# An antibody Fv against Hyphomicrobiales DNA topoisomerase IV

The starting design is an antibody Fv set against a largely helical site on DNA topoisomerase IV from Hyphomicrobiales, whose sequence here may represent a single domain. All structures and binding effects are computed predictions, with no experimental measurements behind them.

Target sequence: MTALVTESRFDNPDRAYNAIIDAHRDLDDAASAYFNAKLVLILANHIGDQTVLEQALQLAASDSE

Starting Fv: VH: QVQLVQSGAEVKKPGSSVKVSCKASGGTISRSIVSWVRQAPGQGLEWMGWIFQVLGIINYAQKFQGRVIITADESSNTAYMELNSLKSEDTAVYYCAKQEESTSLLGGVLQGLRLEIWGQGTMVTVSS VL: DIVLTQTPLSLPVSLGDQASISCRSSQSLSNILGKNDFHWYLQKPGQSPKLLIYKVSNRYSGVPDRFSGSGSGTDFTLKISRVEAEDLGVYFCSQVDYTPTITFGAGTKLELK

Modelled complex:
């Protein structure tokens, strides 16, 4: 059974974070919402694992950790 | 194959509202972008807005912001476009249109927005 | 706002002629991660519009190979190598930006002489 990994998997997580921020720089709220929806679907498809996707969704929806 | 069937022609007075329906068969209304486009008699096409219900996203053309309300009801597999404060220049045929659904997660998203399937159109006449 | 200018607005032809329709964008069609999409639609008399060519040059399902699209930047062209009766109607170019929003050209009416 594959599990969602929450430990860091990037050698330089700040670079990954900044790439995502930079991609949003010129987007208004409507464009940003659509861009994020597309990005989520692209990444979910790359993961290709229903159990991991559901664990990620549950974590994203959680108010407590 | 997906088909879009729209509600019938309407005659309205200035200042009133109209709500046009667009029912899908052979596919779903909620899992792709549904767009609304109008065409005044003898004129070109004008995009009004779209809804992507499953993602909770709605976008309106600036010209119609504040007058148009686009909604969808998954249970009835129907999208709606409501246009308020009607004027004579709102006389047009109103179309719904959508991208054909893909069986893959990314199908429509990677292909970009395009209007592959069109309803038959709904004539709305605004006259005093 | 992006404006699409189609030329000509009316194109009289005889059956069997080659036809060429131009669409010019007021801005180069690009966005943050790629280019804006460019499509062609055909509306036959009394019918809803139909998608003809998507992403500049790709024929939609069922579209005969006598139709071809080309162009980049601001200048786009639709060609019909041999016009048939079912090709008559109004051709609209369109662009889709990153938001996305859709803009249409004013249309080119392909009609018999």
């Amino acid at each position: 059974m594959t599990a969602l990994v929450t430990e860091s998997r990037f050698d330089n997580p700040d670079r990954a974070y900044n790439a995502i921020i930079d991609a949003h720089r010129d987007l208004d709220d409507a464009a940003s919402a659509y861009f994020n929806a597309k990005l989520v679907l692209i990444l979910a498809n790359h993961i290709g694992d229903q159990t991991v996707l559901e664990q990620a969704l549950q974590l994203a929806a959680s108010d407590s950790e | 194959q997906v088909q879009l069937v729209q509600s019938g022609a309407e005659v309205k007075k200035p200042g009133s509202s109209v709500k046009v329906s667009c029912k899908a068969s052979g596919g779903t209304i909620s899992r792709s972008i549904v767009s609304w486009v109008r065409q005044a008699p003898g004129q070109g096409l004008e995009w009004m807005g779209w809804i992507f219900q499953v993602l909770g996203i709605i976008n309106y053309a600036q010209k119609f912001q504040g007058r148009v309300i686009i909604t969808a009801d998954e249970s009835s597999n129907t999208a709606y476009m409501e246009l308020n404060s009607l004027k004579s220049e709102d006389t047009a045929v109103y179309y719904c249109a959508k991208q054909e659904e893909s069986t893959s997660l990314l199908g429509g998203v990677l292909q970009g927005l395009r209007l592959e399937i069109w309803g038959q159109g709904t004539m709305v006449t605004v006259s005093s | 706002d992006i404006v699409l200018t189609q030329t000509p607005l009316s194109l009289p032809v005889s059956l069997g002629d080659q036809a060429s329709i131009s669409c010019r964008s007021s801005q180069s069609l690009s966005n943050i991660l790629g280019k804006n999409d460019f499509h062609w639609y055909l509306q036959k008399p009394g019918q809803s519009p139909k998608l003809l060519i998507y992403k500049v040059s790709n024929r939609y399902s069922g579209v005969p190979d006598r139709f071809s699209g080309s162009g980049s930047g601001t200048d786009f062209t639709l060609k019909i190598s041999r016009v048939e009766a079912e090709d008559l109607g109004v051709y609209f170019c369109s662009q889709v930006d990153y938001t996305p929003t859709i803009t249409f050209g004013a249309g080119t009416k392909l009609e018999l002489k």

Numbering is sequential along each chain. Binder residues are marked VH or VL, and unmarked residues belong to the target.

VH Ile33, Trp50, Phe52 and Ile57 gather around the target's Tyr34, joined by VL Pro100. VH Ile57 also touches Ala33, and VH Leu55 meets Ala37. In CDR-H3, VH Leu105, Leu106, Val109 and Leu110 together cover Lys38, Leu41, Ile42 and Asn45. VL Tyr98 rests on Leu27 in a target loop.

Each mutant is built on and compared with the template, the best design so far.

## 1. VL T99N and P100V

Predicted binding improves after VL T99N and P100V. In CDR-L3, VL Thr99 only grazes Ala31 and Tyr34, whereas asparagine hydrogen-bonds to the Asp28 backbone and packs against Ala31. VL Val100 keeps proline's Tyr34 contact and adds Ala31. These gains may outweigh weakened contacts with Leu27 and between VH Leu110 and Ile42. The mutant becomes the template.

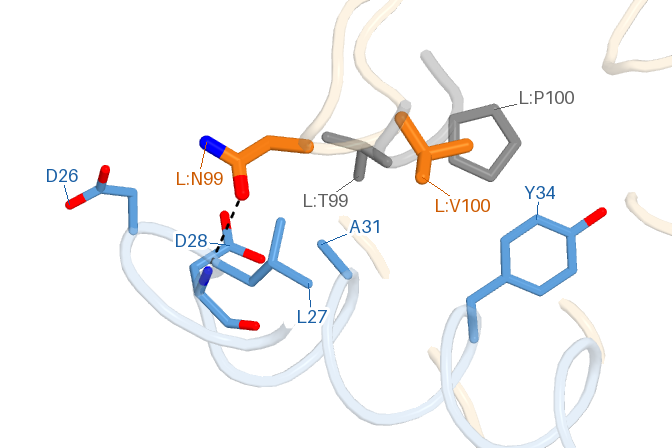
VL T99N and P100V near Asp28, Ala31 and Tyr34, with old side chains gray, new ones orange and target residues blue. In every panel, a dashed line is a polar contact in that particular model; some don't hold up in repeat predictions, and the text doesn't count them.

## 2. VH I57N and VL N99T

Together, VH I57N and VL N99T sharply decrease predicted affinity. In the template, VH Ile57 in CDR-H2 covers Ala30, Ala33 and Tyr34, and VL Asn99 bonds to the Asp28 backbone. The mutant cannot be placed reliably on the target. Making a hydrophobic contact polar and removing the bonding amide could both contribute.

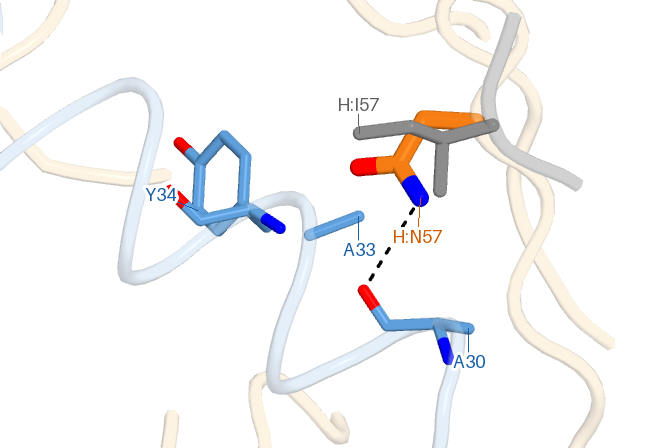
VH I57N with Ala30, Ala33 and Tyr34.

## 3. VH N59L and VL Y98G

The VH N59L, VL Y98G mutant is predicted to bind worse. Leucine touches Ala30 just as VH Asn59 does, and glycine, like VL Tyr98, only skims Leu27 and Ala31. The contacts do not explain the decline, though glycine might make CDR-L3 more flexible.

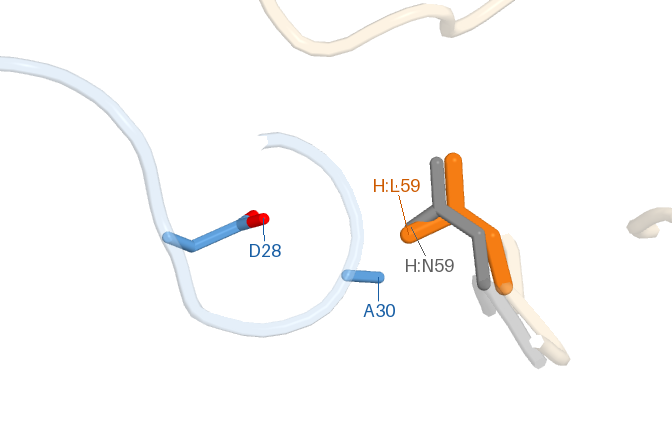
VH N59L with Asp28 and Ala30.

## 4. VH I57Y and L106D

Carrying VH I57Y and L106D, the modelled complex appears far less stable than the template, and no dependable binding arrangement emerges. Tyrosine may be too bulky for isoleucine's place against Ala30, Ala33 and Tyr34. Aspartate puts a charge where VH Leu106 meets Leu41, Ile42 and Asn45, probably a poor match for that mostly hydrophobic patch.

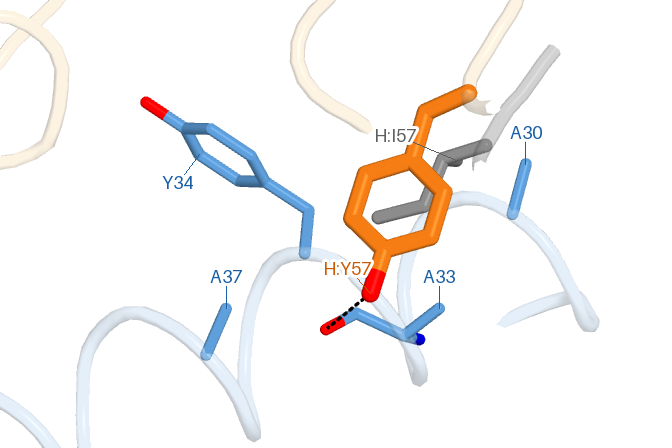
VH I57Y with Ala30, Ala33, Tyr34 and Ala37.

## 5. VH W50M

With VH W50M, the Fv is expected to grip the target less well. Tryptophan packs against Tyr34, but methionine scarcely reaches it, and VH Ile57 also loses Ala30. This single substitution suggests that the broad, rigid ring offers support that a flexible hydrophobic chain cannot.

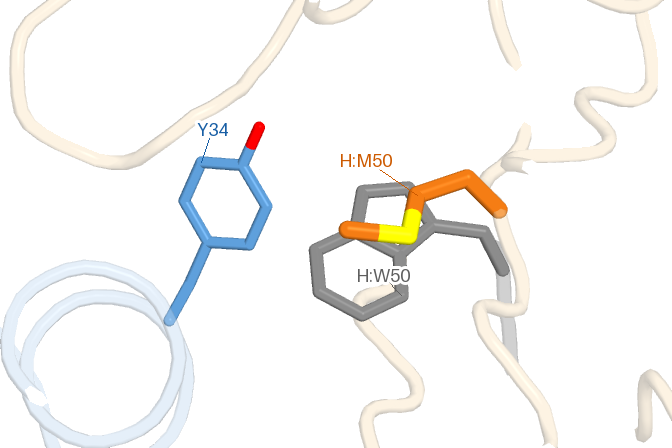
VH W50M with Tyr34.

## 6. VH I57M and V109A

Predicted binding is reduced after VH I57M and V109A. Methionine retains Ala33 and Tyr34 but misses Ala30, while alanine retains Lys38 and Leu41 but misses Ile42. VH Asn59 also leaves Ala30, and VH Leu105 and Leu106 leave Leu41. Both branched side chains seem to fit more snugly than their replacements, although their effects are not separated.

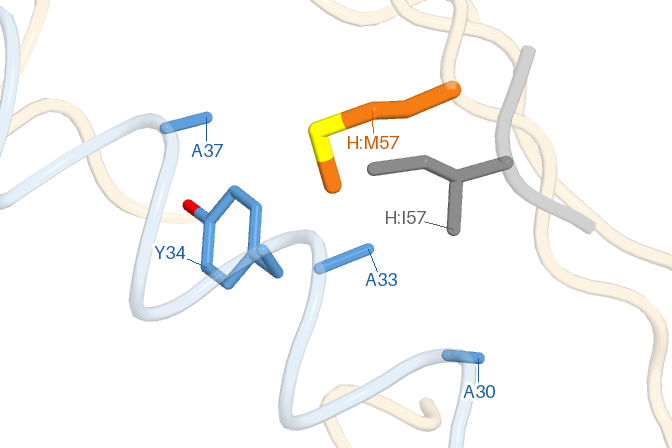
VH I57M with Ala30, Ala33, Tyr34 and Ala37.

## 7. VH I33Q and I58F

The VH I33Q and I58F substitutions lower the computed affinity. Glutamine in CDR-H1 still touches Tyr34, and phenylalanine remains as marginal to Ala30 as VH Ile58. Neighbouring VH Ile57 loses Ala30. That loss, or a more polar partner for the Tyr34 ring, may account for the result.

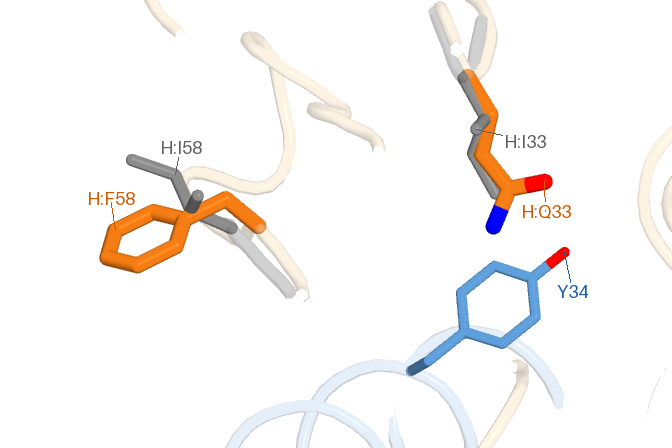
VH I33Q and I58F with Tyr34.

## 8. VL Y98K

The VL Y98K mutant is predicted to bind about as well as the template. Lysine packs against Leu27, which tyrosine only brushes, but gains no hydrogen bond or salt bridge. The position apparently tolerates a long, charged side chain. The template keeps its tyrosine.

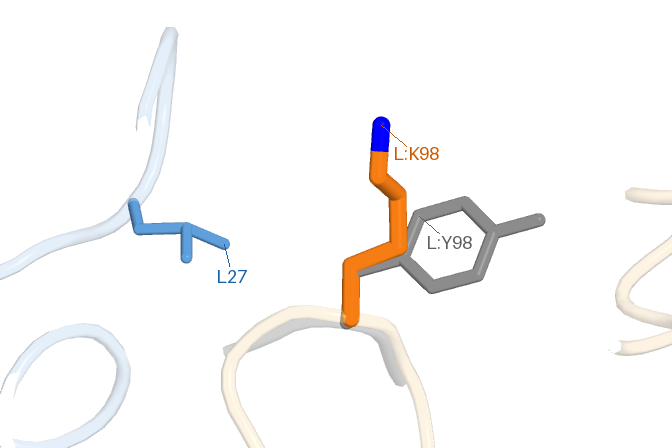
VL Y98K with Leu27.

## 9. VH I57P and L106D

With VH I57P and L106D, the complex appears far less stable in the model, and the Fv finds no convincing position. Proline may distort CDR-H2 where isoleucine covers Ala30, Ala33 and Tyr34. Aspartate again replaces the leucine facing Leu41 and Ile42. Sharing that substitution with mutant 4 makes it a suspect, but position 57 changes both times.

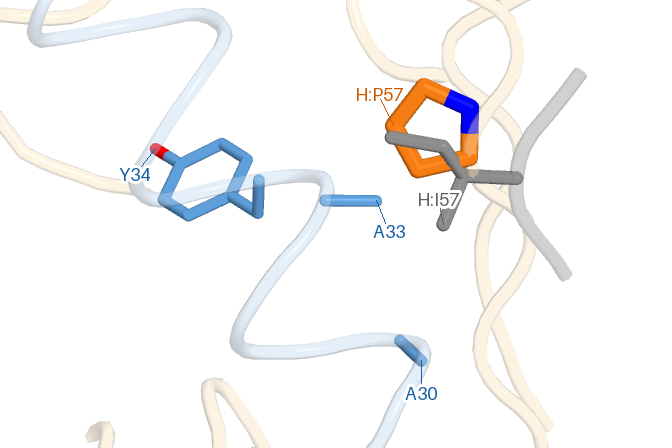
VH I57P with Ala30, Ala33 and Tyr34.

## 10. VL T101K

With VL T101K, the Fv has a better predicted grip on the target. Threonine makes no lasting contact, whereas the longer, positively charged lysine forms a salt bridge with Asp28. As the only contact change, this bridge is the likely source of the gain. The mutant becomes the template.

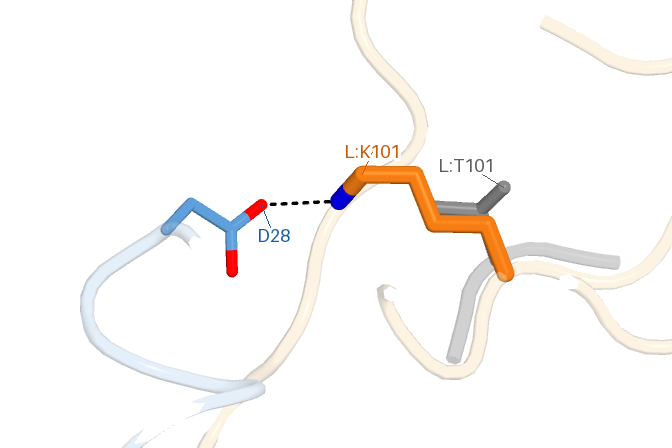
VL T101K with Asp28.

## 11. VH S104N and G108A

Computed binding improves after VH S104N and G108A. Neither CDR-H3 position steadily touches the target before or after. Nearby, VH Val109 gains a backbone hydrogen bond to Tyr34 and VH Leu110 regains Ile42, while VH Leu105 loses Asn45. The effect is presumably indirect, perhaps through loop shape, since alanine restricts the backbone more than glycine. Both substitutions are carried forward.

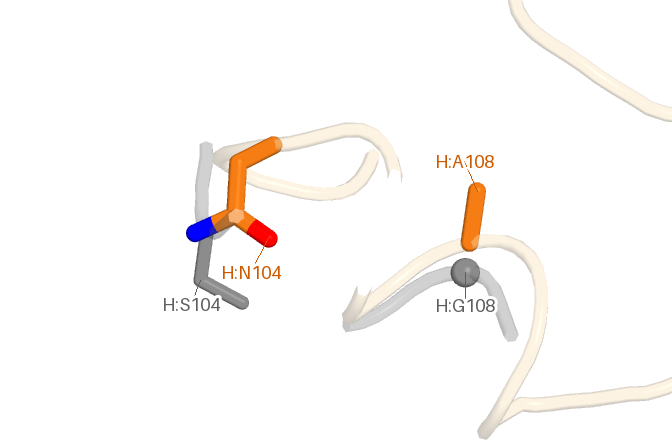
VH S104N and G108A, with no target residue close enough to be drawn.

## 12. VH I57V and L105Y

Introducing VH I57V and L105Y decreases predicted affinity. Valine preserves isoleucine's contacts with Ala30, Ala33 and Tyr34, and tyrosine adds Asn45 to leucine's Leu41 contact. VH Leu55 gains Tyr34, but VH Val109 loses its backbone hydrogen bond to that residue. These mixed changes offer no clear explanation.

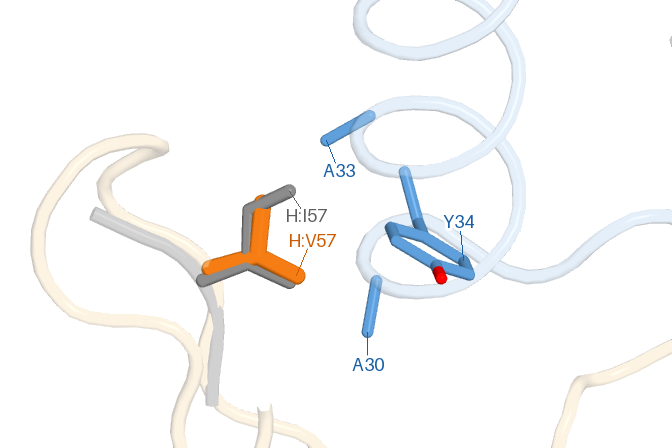
VH I57V with Ala30, Ala33 and Tyr34.

## 13. VH S102A and VL Y98R

The VH S102A, VL Y98R mutant binds better in the prediction. VH position 102 has no steady contact either way. Where VL Tyr98 only grazes the target, arginine packs against Leu27 and hydrogen-bonds to the backbones of Ala23 and Arg25. Since lysine here was neutral, arginine's multiple hydrogen-bond donors may matter more than charge, though VH S102A could also contribute.

VH Leu55 gains Tyr34, while the VH Val109 backbone bond and the contact between VL Val100 and Ala31 disappear. This mutant becomes the template.

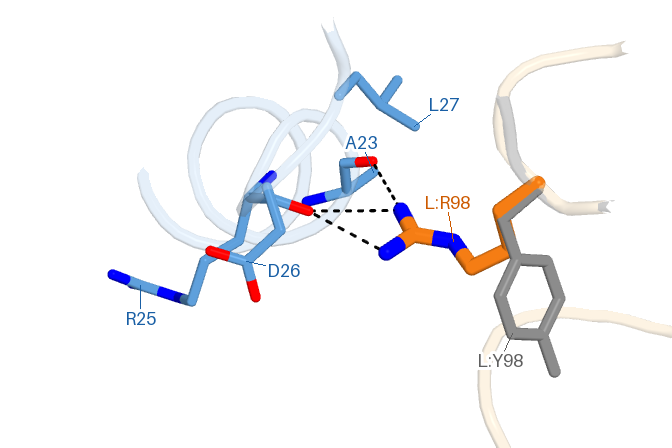
VL Y98R with Ala23, Arg25, Asp26 and Leu27.

## 14. VH N59Q and L110V

Carrying VH N59Q and L110V, the modelled complex appears less stable than the template. Glutamine keeps asparagine's Ala30 contact and adds a hydrogen bond to Asp28. The shorter valine, however, loses leucine's hold on Ile42, while VH Leu106 leaves Leu41 and VH Val109 leaves Tyr34. Lost packing plausibly outweighs the new bond.

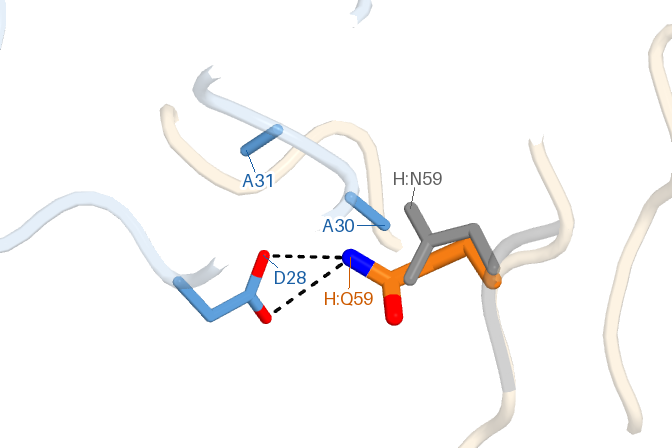
VH N59Q with Asp28, Ala30 and Ala31.

## 15. VH L106F and V109E

With VH L106F and V109E, the predicted grip is weaker. Phenylalanine keeps Leu41 and Asn45 but loses Ile42. Glutamate retains none of valine's contacts with Tyr34, Lys38 and Leu41, and forms no salt bridge with the lysine. VH Leu105 and Leu110 also lose their packing, which a new backbone hydrogen bond from VH Leu110 to Tyr34 apparently cannot offset.

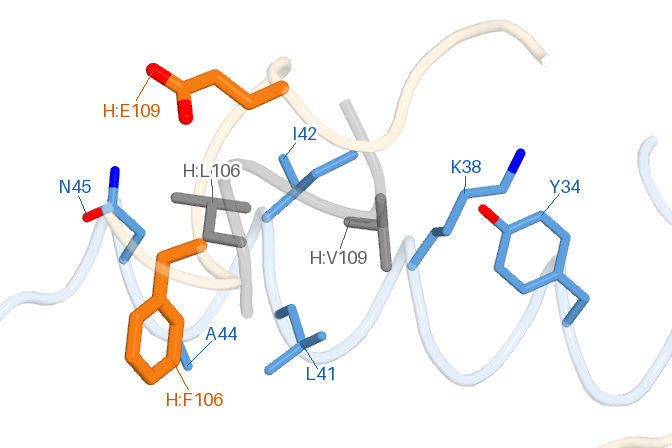
VH L106F and V109E with Tyr34, Lys38, Leu41, Ile42 and Asn45.

## 16. VH V109W and VL K101T

Predicted binding falls sharply after VH V109W and VL K101T. Threonine gives up the Asp28 salt bridge. Tryptophan keeps Lys38 and Leu41 but trades Tyr34 for Ala37, possibly displacing VH Leu55, which loses both. VL Asn99 stops packing on Asp28, though VL Val100 regains Ala31. Mutant 10 suggests that removing the lysine explains at least part of the drop.

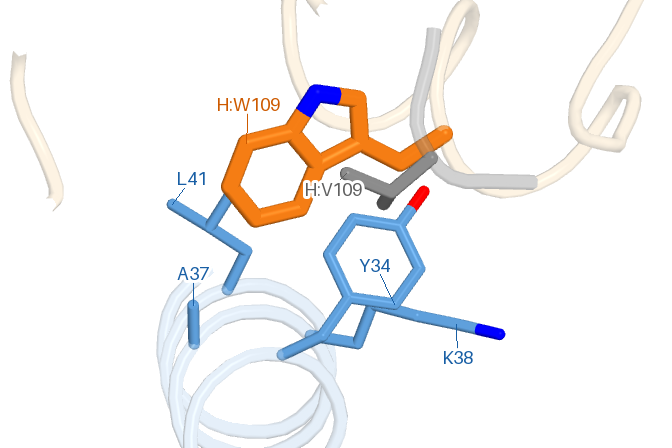
VH V109W with Tyr34, Ala37, Lys38 and Leu41.

## 17. VH L106F

On its own, VH L106F greatly decreases predicted affinity. Phenylalanine keeps only Asn45, losing leucine's contacts with Leu41 and Ile42. VH Leu55 and Val109 lose Tyr34, and VH Leu55 also loses Ala37, despite gains for VH Val109 on Ile42 and VL Val100 on Ala31. The ring seems to fit this patch poorly. Why mutant 15 suffers less with the same substitution is unclear.

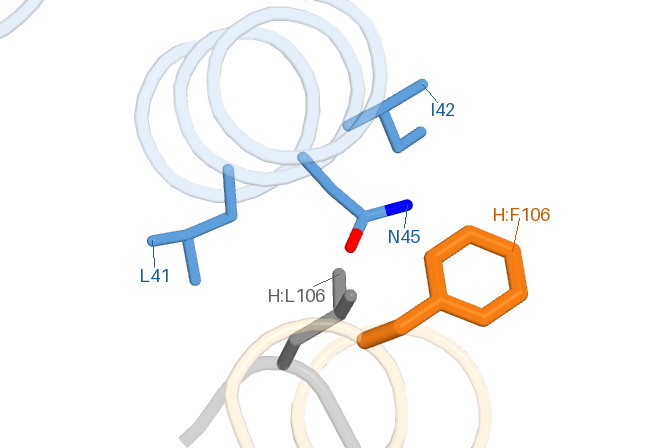
VH L106F with Leu41, Ile42 and Asn45.

## The final design

Mutant 13 is the best overall, with a confidently modelled interface and far better predicted binding than the start. It carries VH S102A, S104N and G108A, and VL Y98R, T99N, P100V and T101K.

Final Fv: VH: QVQLVQSGAEVKKPGSSVKVSCKASGGTISRSIVSWVRQAPGQGLEWMGWIFQVLGIINYAQKFQGRVIITADESSNTAYMELNSLKSEDTAVYYCAKQEEATNLLGAVLQGLRLEIWGQGTMVTVSS VL: DIVLTQTPLSLPVSLGDQASISCRSSQSLSNILGKNDFHWYLQKPGQSPKLLIYKVSNRYSGVPDRFSGSGSGTDFTLKISRVEAEDLGVYFCSQVDRNVKITFGAGTKLELK

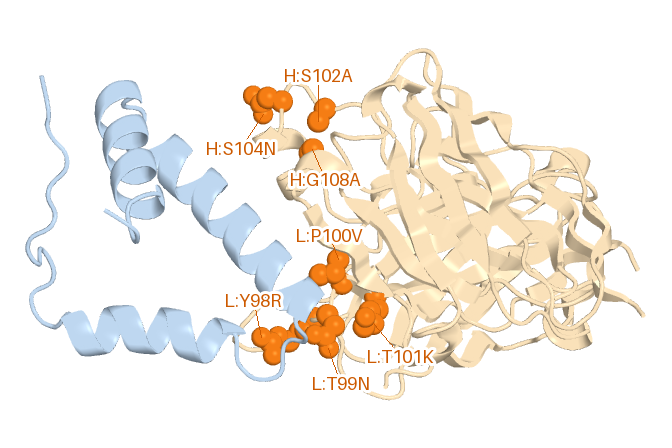
The final complex, with the target pale blue, the binder pale orange and side chains that differ from the start as orange spheres.

## What the predictions favor

On the helical face, the predictions favor keeping the hydrophobic fit. Tyr34 is surrounded by VH Ile33, Trp50, Phe52, Leu55 and Ile57, with VL Val100 alongside. Branched aliphatic side chains at VH 105, 106, 109 and 110 suit the surface around Leu41 and Ile42. The best-supported individual choices are tryptophan over methionine at VH 50 and leucine over phenylalanine at VH 106.

Around the target loop, they favor polar partners in CDR-L3: arginine at VL 98 for the Ala23 and Arg25 backbones, asparagine at VL 99 for the Asp28 backbone, and lysine at VL 101 for the Asp28 charge. Only the lysine's benefit is shown in isolation. VH Asn104 and Ala108 appear to help indirectly as a pair.

The predictions argue against replacing VH Ile57, shortening VH Val109 or Leu110, or putting acidic or aromatic side chains at VH 106 and 109, though most of that evidence comes from paired substitutions.